Substitutions in a minibinder against a thioesterase domain-containing protein

The target is a thioesterase domain-containing protein, and the starting design is a three-helix minibinder of 63 residues. Nothing here is measured: structures and binding effects alike are computational predictions.

Target sequence: MSQPEHLRSDYRHFQPITTRWHDNDIYGHVNNVVYYGYFDSAVNAYLIERGGLDIHEGGVVGFVVSSSCDYFASIAFPDRIEVGLRVGKLGNSSVQYELAIFKQGEDEACAAGRFVHVFVDRESNRPVPIPEALRAALAELVVAG

Starting design: SMSFDEELVRLFLLFMDAVEAGDKEAALEYLRQMKELTEDYERKNYGYVMESYFLHLFYYFFN

Co-folded model of the target and the binder:
Amino acid sequence: MSQPEHLRSDYRHFQPITTRWHDNDIYGHVNNVVYYGYFDSAVNAYLIERGGLDIHEGGVVGFVVSSSCDYFASIAFPDRIEVGLRVGKLGNSSVQYELAIFKQGEDEACAAGRFVHVFVDRESNRPVPIPEALRAALAELVVAG
Amino acid sequence: SMSFDEELVRLFLLFMDAVEAGDKEAALEYLRQMKELTEDYERKNYGYVMESYFLHLFYYFFN
């Protein structure tokens, strides 16, 4: 078996996400592009709430420079879901996130994703070292590789 | 030798140089290299390649 299991117990932080009527496509299921929005929301919520990311006045922002997703089971409004988050690698200016979507009460993921952020100066868009508060918050989510 | 994330940052920097120069062909080439790098990493570490999305960066900076 080369396909890894993505279990709820494998993740360090969980972000509740509210599905919306408009998330469903014409076939009654959440469209794939919306999944990236759930992941993006979960990562940024963690950075803001735990890491002190200042989206209004801060000089440092994160760009998603790599994103990937596998889809295992469909989700649909009004499913109650959460995004599980862990950090696979914490670099100097980059972070490899590992993410998964779980329906409430389920231990197996509906989808699994990977994001890479590069932190940049807001004015120049050039890579900078991850600010200390953000690094500390991200370090809490690092999993042994 | 450079790790995956260090090489990805290097390519992103080159992509941004191309963006600043208005060089669409170079920018697209660096995105292609970033995609290849990600696919190689996934193949080596997971045994398969996931669905990935890179053209969003091009449209963000070039309309």

The binder lies across the target's strands and a neighbouring loop. On helix 1, Leu8, Val9, Phe12 and Leu13 cover a nonpolar patch made by target Phe63, Val65, Val116, Val118, Val120 and Pro127. Binder Asp5 forms a salt bridge with target Lys89, while Asp17 and Glu20, farther along the helix, pair with target Arg126. Helix 2 makes hydrogen bonds to target Ser66, Ser68, Gln96 and Arg114. The binder loop that follows bonds backbone to backbone with target Ser67 and Cys69, and Tyr60 and Phe61 of helix 3 rest against target Phe63.

Each step makes its substitutions in the parent, meaning the best design so far, and is compared with that parent.

Step 1. For the F12A variant, predicted affinity for the target falls sharply. In the parent, Phe12 projects from helix 1 onto target Phe63, Val65 and Val120. Alanine leaves only a methyl group in place of that large side chain, and the variant cannot be placed reliably on the target. There are thus no new contacts to inspect, but the likely inference is that the ring anchors the helix by burying nonpolar surface. Phe12 stays.

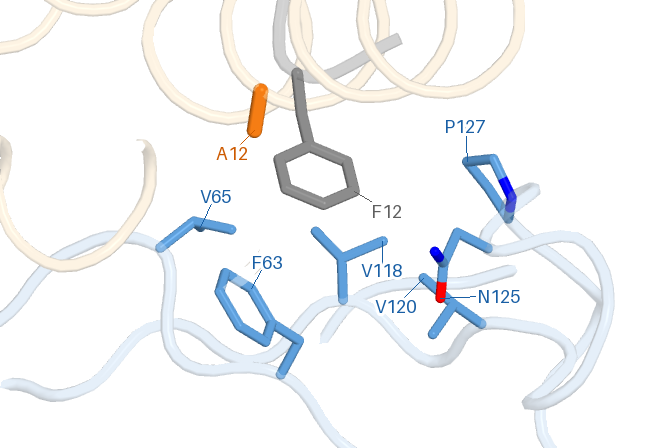
F12A, with the old side chain in gray, the new one in orange and target residues, including Phe63, Val65 and Val120, in blue. Each close-up shows one of several predicted models, with close polar atoms joined by dashes; the text counts only contacts that most of the models share.

Step 2. Modelled engagement of the target by the L57F variant wanes. Leu57, on binder helix 3, only grazes target Val64 and Val65, and with phenylalanine there the arrangement of the complex becomes uncertain. Light contact need not mean spare room: a rigid ring may be too bulky for this site. The parent is unchanged.

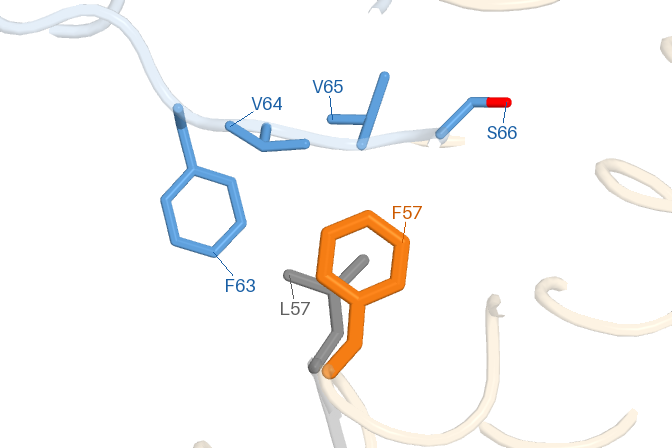
L57F beside target Phe63, Val64, Val65 and Ser66.

Step 3. With F54Y in place, the binder is predicted to hold the target about as before. Phe54, in the binder loop, lies against target Val65 and Ser66, and tyrosine keeps the contact with Ser66. The ring is preserved, and the added hydroxyl finds no evident partner, which may be why so little changes. The substitution is not carried forward.

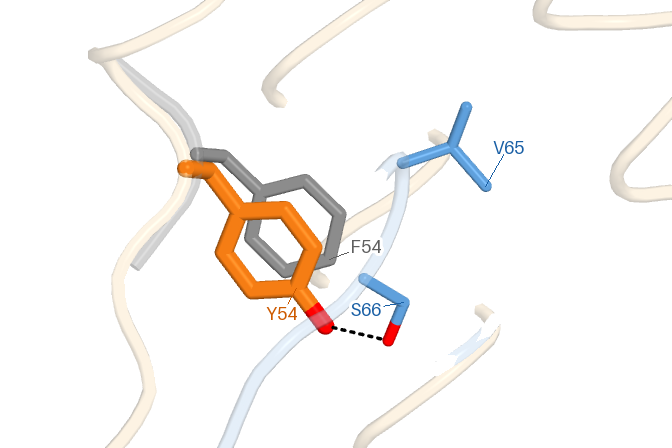
F54Y beside target Val65 and Ser66.

Step 4. For the L57I variant, computed affinity stays roughly level with the parent's. Isoleucine brushes target Phe63 as well as the Val64 and Val65 that leucine reaches, so an aliphatic side chain of the same size seems to serve equally well. Elsewhere, binder Asp5 leaves target Lys89 for Gly91 and Asn92, and binder Leu8 loses target Val116, with no evident net benefit. Leu57 is retained.

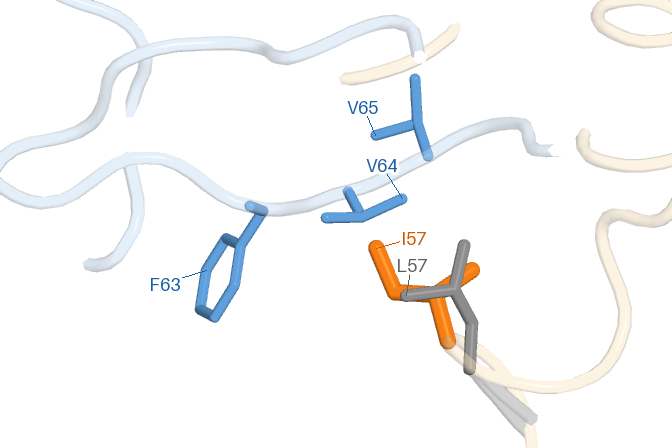
L57I near target Phe63, Val64 and Val65.

Step 5. Predicted engagement by the L13E variant intensifies greatly. Leu13 of helix 1 offers only nonpolar contact with target Pro127. Glutamate keeps that contact and adds a salt bridge and a backbone hydrogen bond with target Arg126, already the partner of binder Asp17 and Glu20. It probably suits this loop because its methylene groups can lie against proline while its carboxylate meets the positive charge. The shifts at binder Asp5 and Leu8 seen in step 4 recur, but they bring no gain there, which points to the new Arg126 contacts as the cause. This variant becomes the parent.

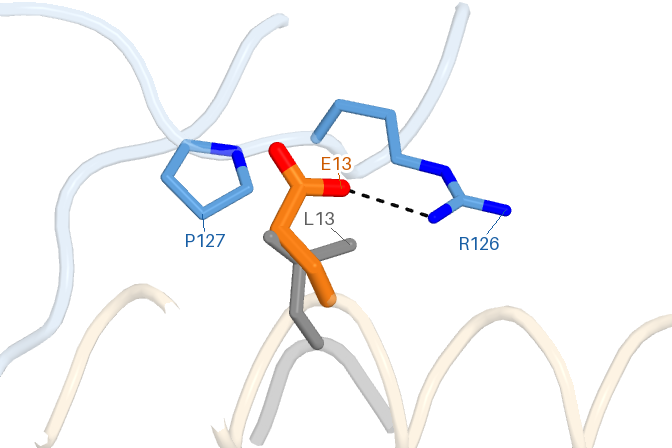
L13E with target Arg126 and Pro127.

Step 6. Once F54I is introduced, the binder is expected to bind more loosely. In the current parent, loop residue Phe54 only skims target Val65, and isoleucine does the same, while binder Ser52 gains a hydrogen bond to target Ser66. These contacts do not explain the loss. Since tyrosine is tolerated here, the loop may prefer an aromatic residue to a branched aliphatic one. Phe54 stays.

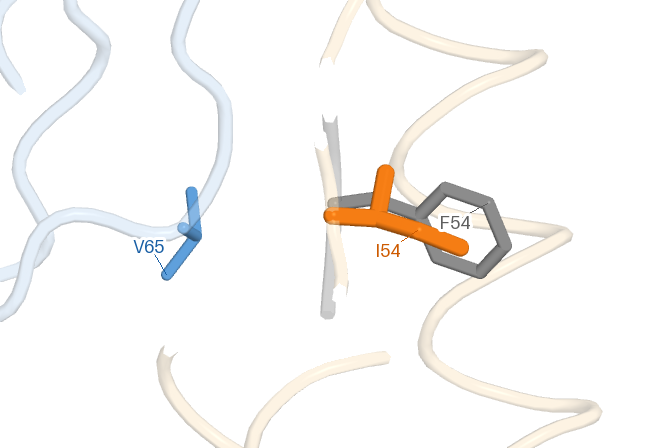
F54I next to target Val65.

Step 7. For the S52D variant, predicted affinity drops. Ser52, in the binder loop, sits lightly along target Ser66, Ser67 and Ser68, whereas aspartate settles against Ser68. Meanwhile binder Asp5 returns from target Gly91 and Asn92 to Lys89, which also gains a hydrogen bond with binder Ser3. One possible reason for the drop is that the new carboxylate gives up water beside neutral serines without gaining a salt bridge. The substitution is set aside.

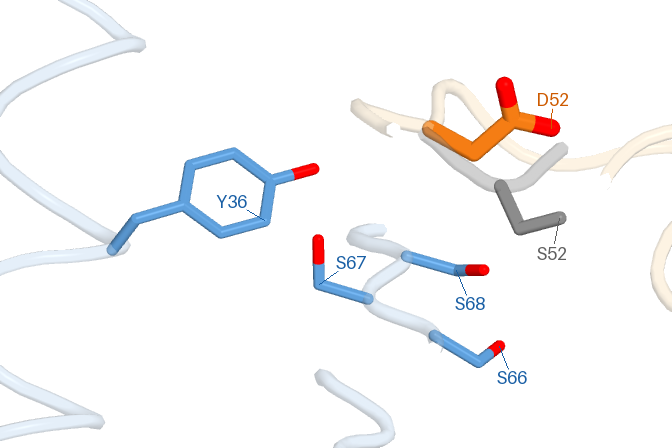
S52D with target Tyr36, Ser66, Ser67 and Ser68.

Step 8. Computed engagement by the Y60R variant weakens. Tyr60 of helix 3 leans on target Phe63, and arginine still reaches that ring. Binder Phe54 and His56 gain contact around target Val65, but binder Leu8 and Phe12 lose target Val118, and binder Asp5 eases away from target Asn92. A flexible, charged side chain is plausibly a poorer partner for phenylalanine here than another ring, and the looser seating of helix 1 may add to the cost. Tyr60 is kept.

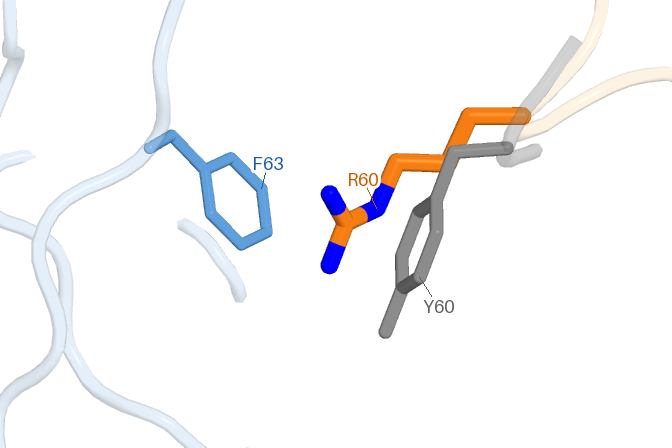
Y60R beside target Phe63.

Step 9. With E13S and Y41F together, the binder is predicted to hold the target less tightly. Serine at binder position 13 keeps the backbone hydrogen bond with target Arg126 but gives up the salt bridge and the contact with target Pro127. On helix 2, Phe41 meets target Lys89 and Gln96 just as Tyr41 does. Among other shifts, binder Phe12 loses target Val118. Removing the glutamate is the likelier cause, in keeping with step 5, although the two substitutions are not tested separately. Neither is retained.

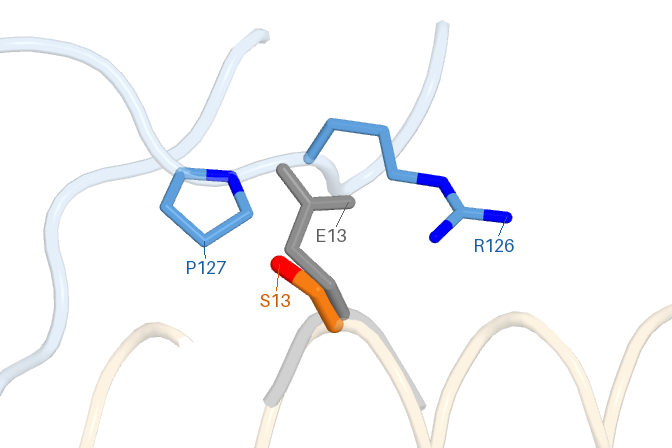
E13S with target Arg126 and Pro127.

Step 10. For the F4E variant, modelled affinity declines. Phe4, near the start of helix 1, covers target Gln96, and glutamate trades that contact for a salt bridge with target Arg114. Binder Asp5 swings back to target Lys89, and binder Leu8 regains target Val116. The new charge pair apparently does not repay the loss of the ring. Compare step 5, where glutamate adds a salt bridge while preserving the existing contact. Phe4 stays.

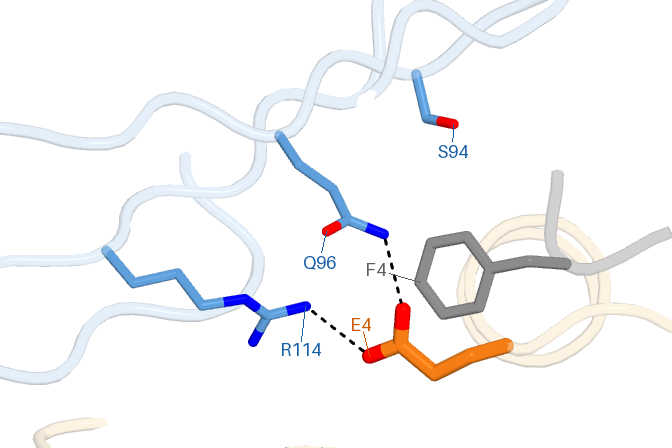
F4E among target Ser94, Gln96 and Arg114.

Step 11. Predicted engagement by the variant carrying F12Y and E42A persists essentially unchanged. Like phenylalanine, binder Tyr12 touches target Phe63, Val120 and Pro127, but it loses target Val65 and Val118 and gains a hydrogen bond to the backbone of target Asn125. On helix 2, alanine removes the salt bridge from Glu42 to target Arg114. Binder Tyr48 also loses that arginine, while binder Thr38 gains a hydrogen bond to target Ser66. The substitutions may each be neutral, or their effects may cancel. The parent stands.

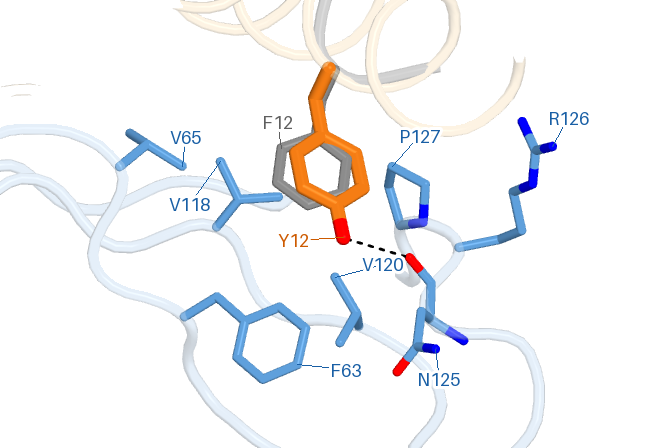
F12Y surrounded by target residues including Phe63, Val120, Asn125 and Pro127.

Step 12. Once E20I and L57R are introduced, the binder is expected to bind far more loosely. In the parent, Glu20 of helix 1 pairs with target Arg126, and Leu57 now sits firmly against target Phe63 and Val65. No dependable model of the variant complex emerges. Isoleucine cannot make the salt bridge, and arginine brings a long, charged side chain to a nonpolar site, so either or both could be responsible. Both are discarded.

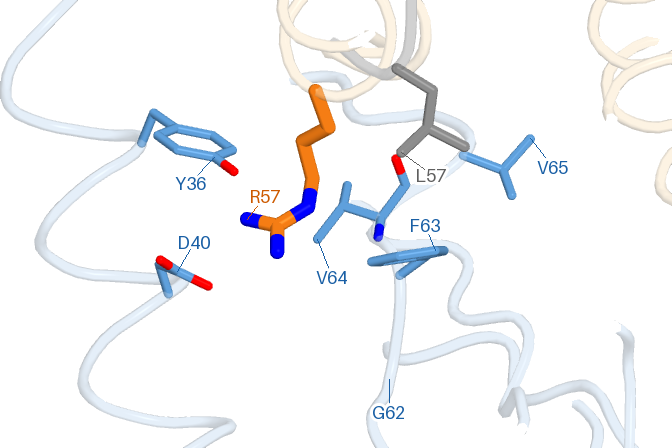
L57R, laid onto the parent's pose, with target residues including Phe63, Val64 and Val65.

Step 13. For the T38I variant, predicted affinity rises. Thr38 of helix 2 scarcely reaches target Val116 in the parent, and it lacks the hydrogen bond to target Ser66 that it makes in the starting design. Isoleucine makes solid contact with that valine. It branches as threonine does but is longer and wholly nonpolar, so it probably fills a small hydrophobic gap. This variant, carrying L13E and T38I, becomes the parent.

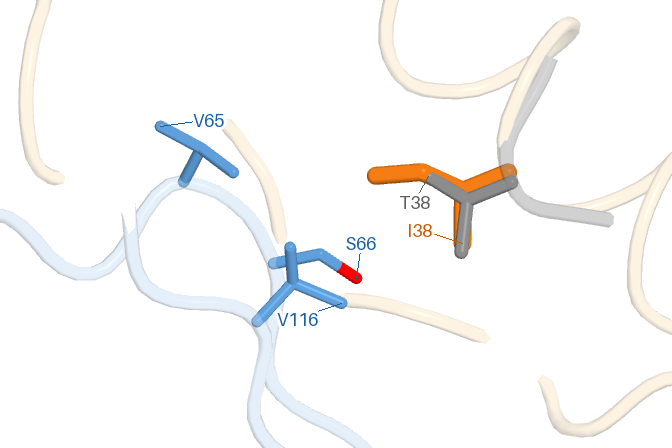
T38I with target Val65, Ser66 and Val116.

Step 14. Modelled engagement by the I38V variant diminishes. Valine at binder position 38 still meets target Val116 and also touches target Ser66, so the contacts alone do not account for the result. Valine is, however, about the size of threonine, and both fare worse than isoleucine, which suggests that the extra carbon improves the fit. Ile38 is kept.

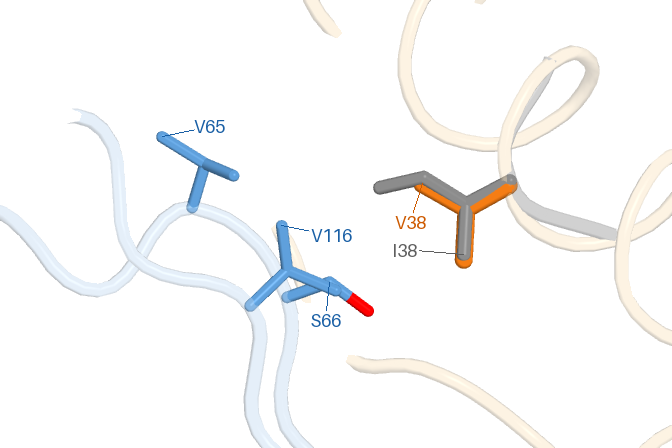
I38V with target Val65, Ser66 and Val116.

Step 15. With L57K in place, the binder's predicted hold on the target loosens. Leucine contacts target Phe63 and Val65, whereas lysine keeps only Phe63. Binder Ile38 also slips from target Val116 to Ser66, as binder Phe54 closes on target Val65 and Ser66. Taken with the phenylalanine, isoleucine and arginine variants, this suggests that position 57 suits a medium-sized aliphatic side chain better than a ring or a positive charge. Leu57 stays.

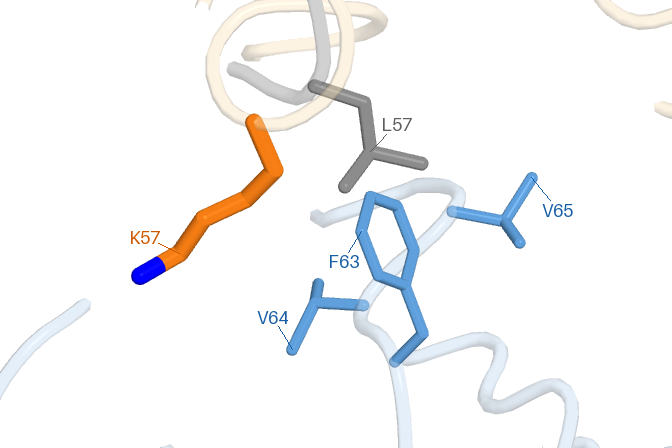
L57K near target Phe63, Val64 and Val65.

Step 16. For the variant combining K44E and E51D, computed affinity increases. Position 44, on helix 2, has no lasting contact with the target as either lysine or glutamate. In the binder loop, Glu51 lightly touches target Ser67, Ser68 and Cys69, and the shorter aspartate grazes only the serines. The contacts do not explain the gain. A more negative binder might suit the site's basic residues, or the loop might sit more favorably, but neither substitution can be credited alone. Both are carried forward.

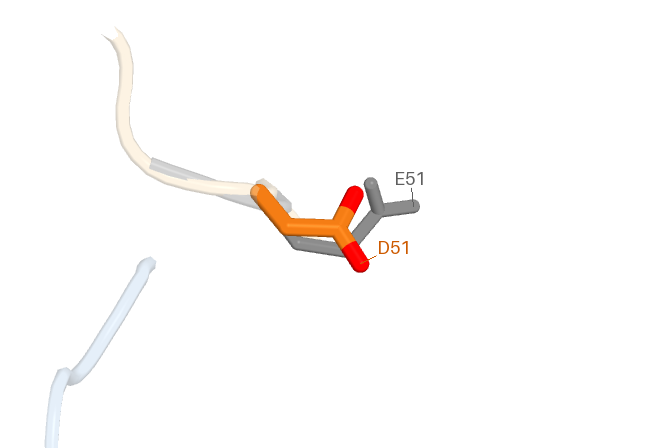
E51D, with no target residue near enough to be drawn.

The best design overall is the one from step 16. It carries L13E, T38I, K44E and E51D, has a confidently modelled interface, and is predicted to bind far better than the starting design.

Final design: SMSFDEELVRLFELFMDAVEAGDKEAALEYLRQMKELIEDYERENYGYVMDSYFLHLFYYFFN

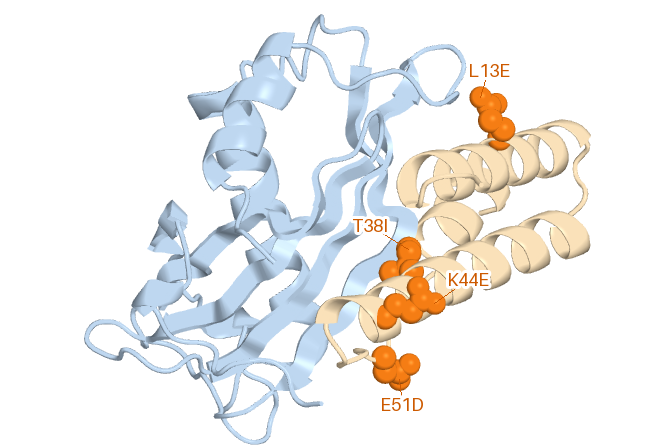
The whole final complex, with the target in pale blue, the binder in pale orange and the side chains that differ from the start as orange spheres.

The predictions favor a binder that covers this target's nonpolar patch with closely fitting side chains. That means an aromatic ring at binder position 12, over target Phe63 and Val120, and isoleucine at 38, against target Val116. It also means leucine or isoleucine at binder position 57, beside target Phe63 and Val65, with the rings at binder positions 4, 54 and 60 retained.

Beside that patch, they favor acidic side chains facing target Arg126, most clearly glutamate at binder position 13, accompanied by Asp17 and Glu20. The final model also keeps a backbone pairing between binder Tyr53 and target Ser67, though no step tests it directly. Binder Glu44 and Asp51 are favored as a pair, for reasons that remain unclear.

The changes to avoid in the binder, on these predictions, are stripping the ring from position 12, shortening the side chain at 38, putting a ring or a positive charge at 57, and introducing glutamate at 4, aspartate at 52, isoleucine at 54 or arginine at 60. Within the interface, a new charge looks most useful where it meets an opposite charge and preserves the nonpolar contact already there.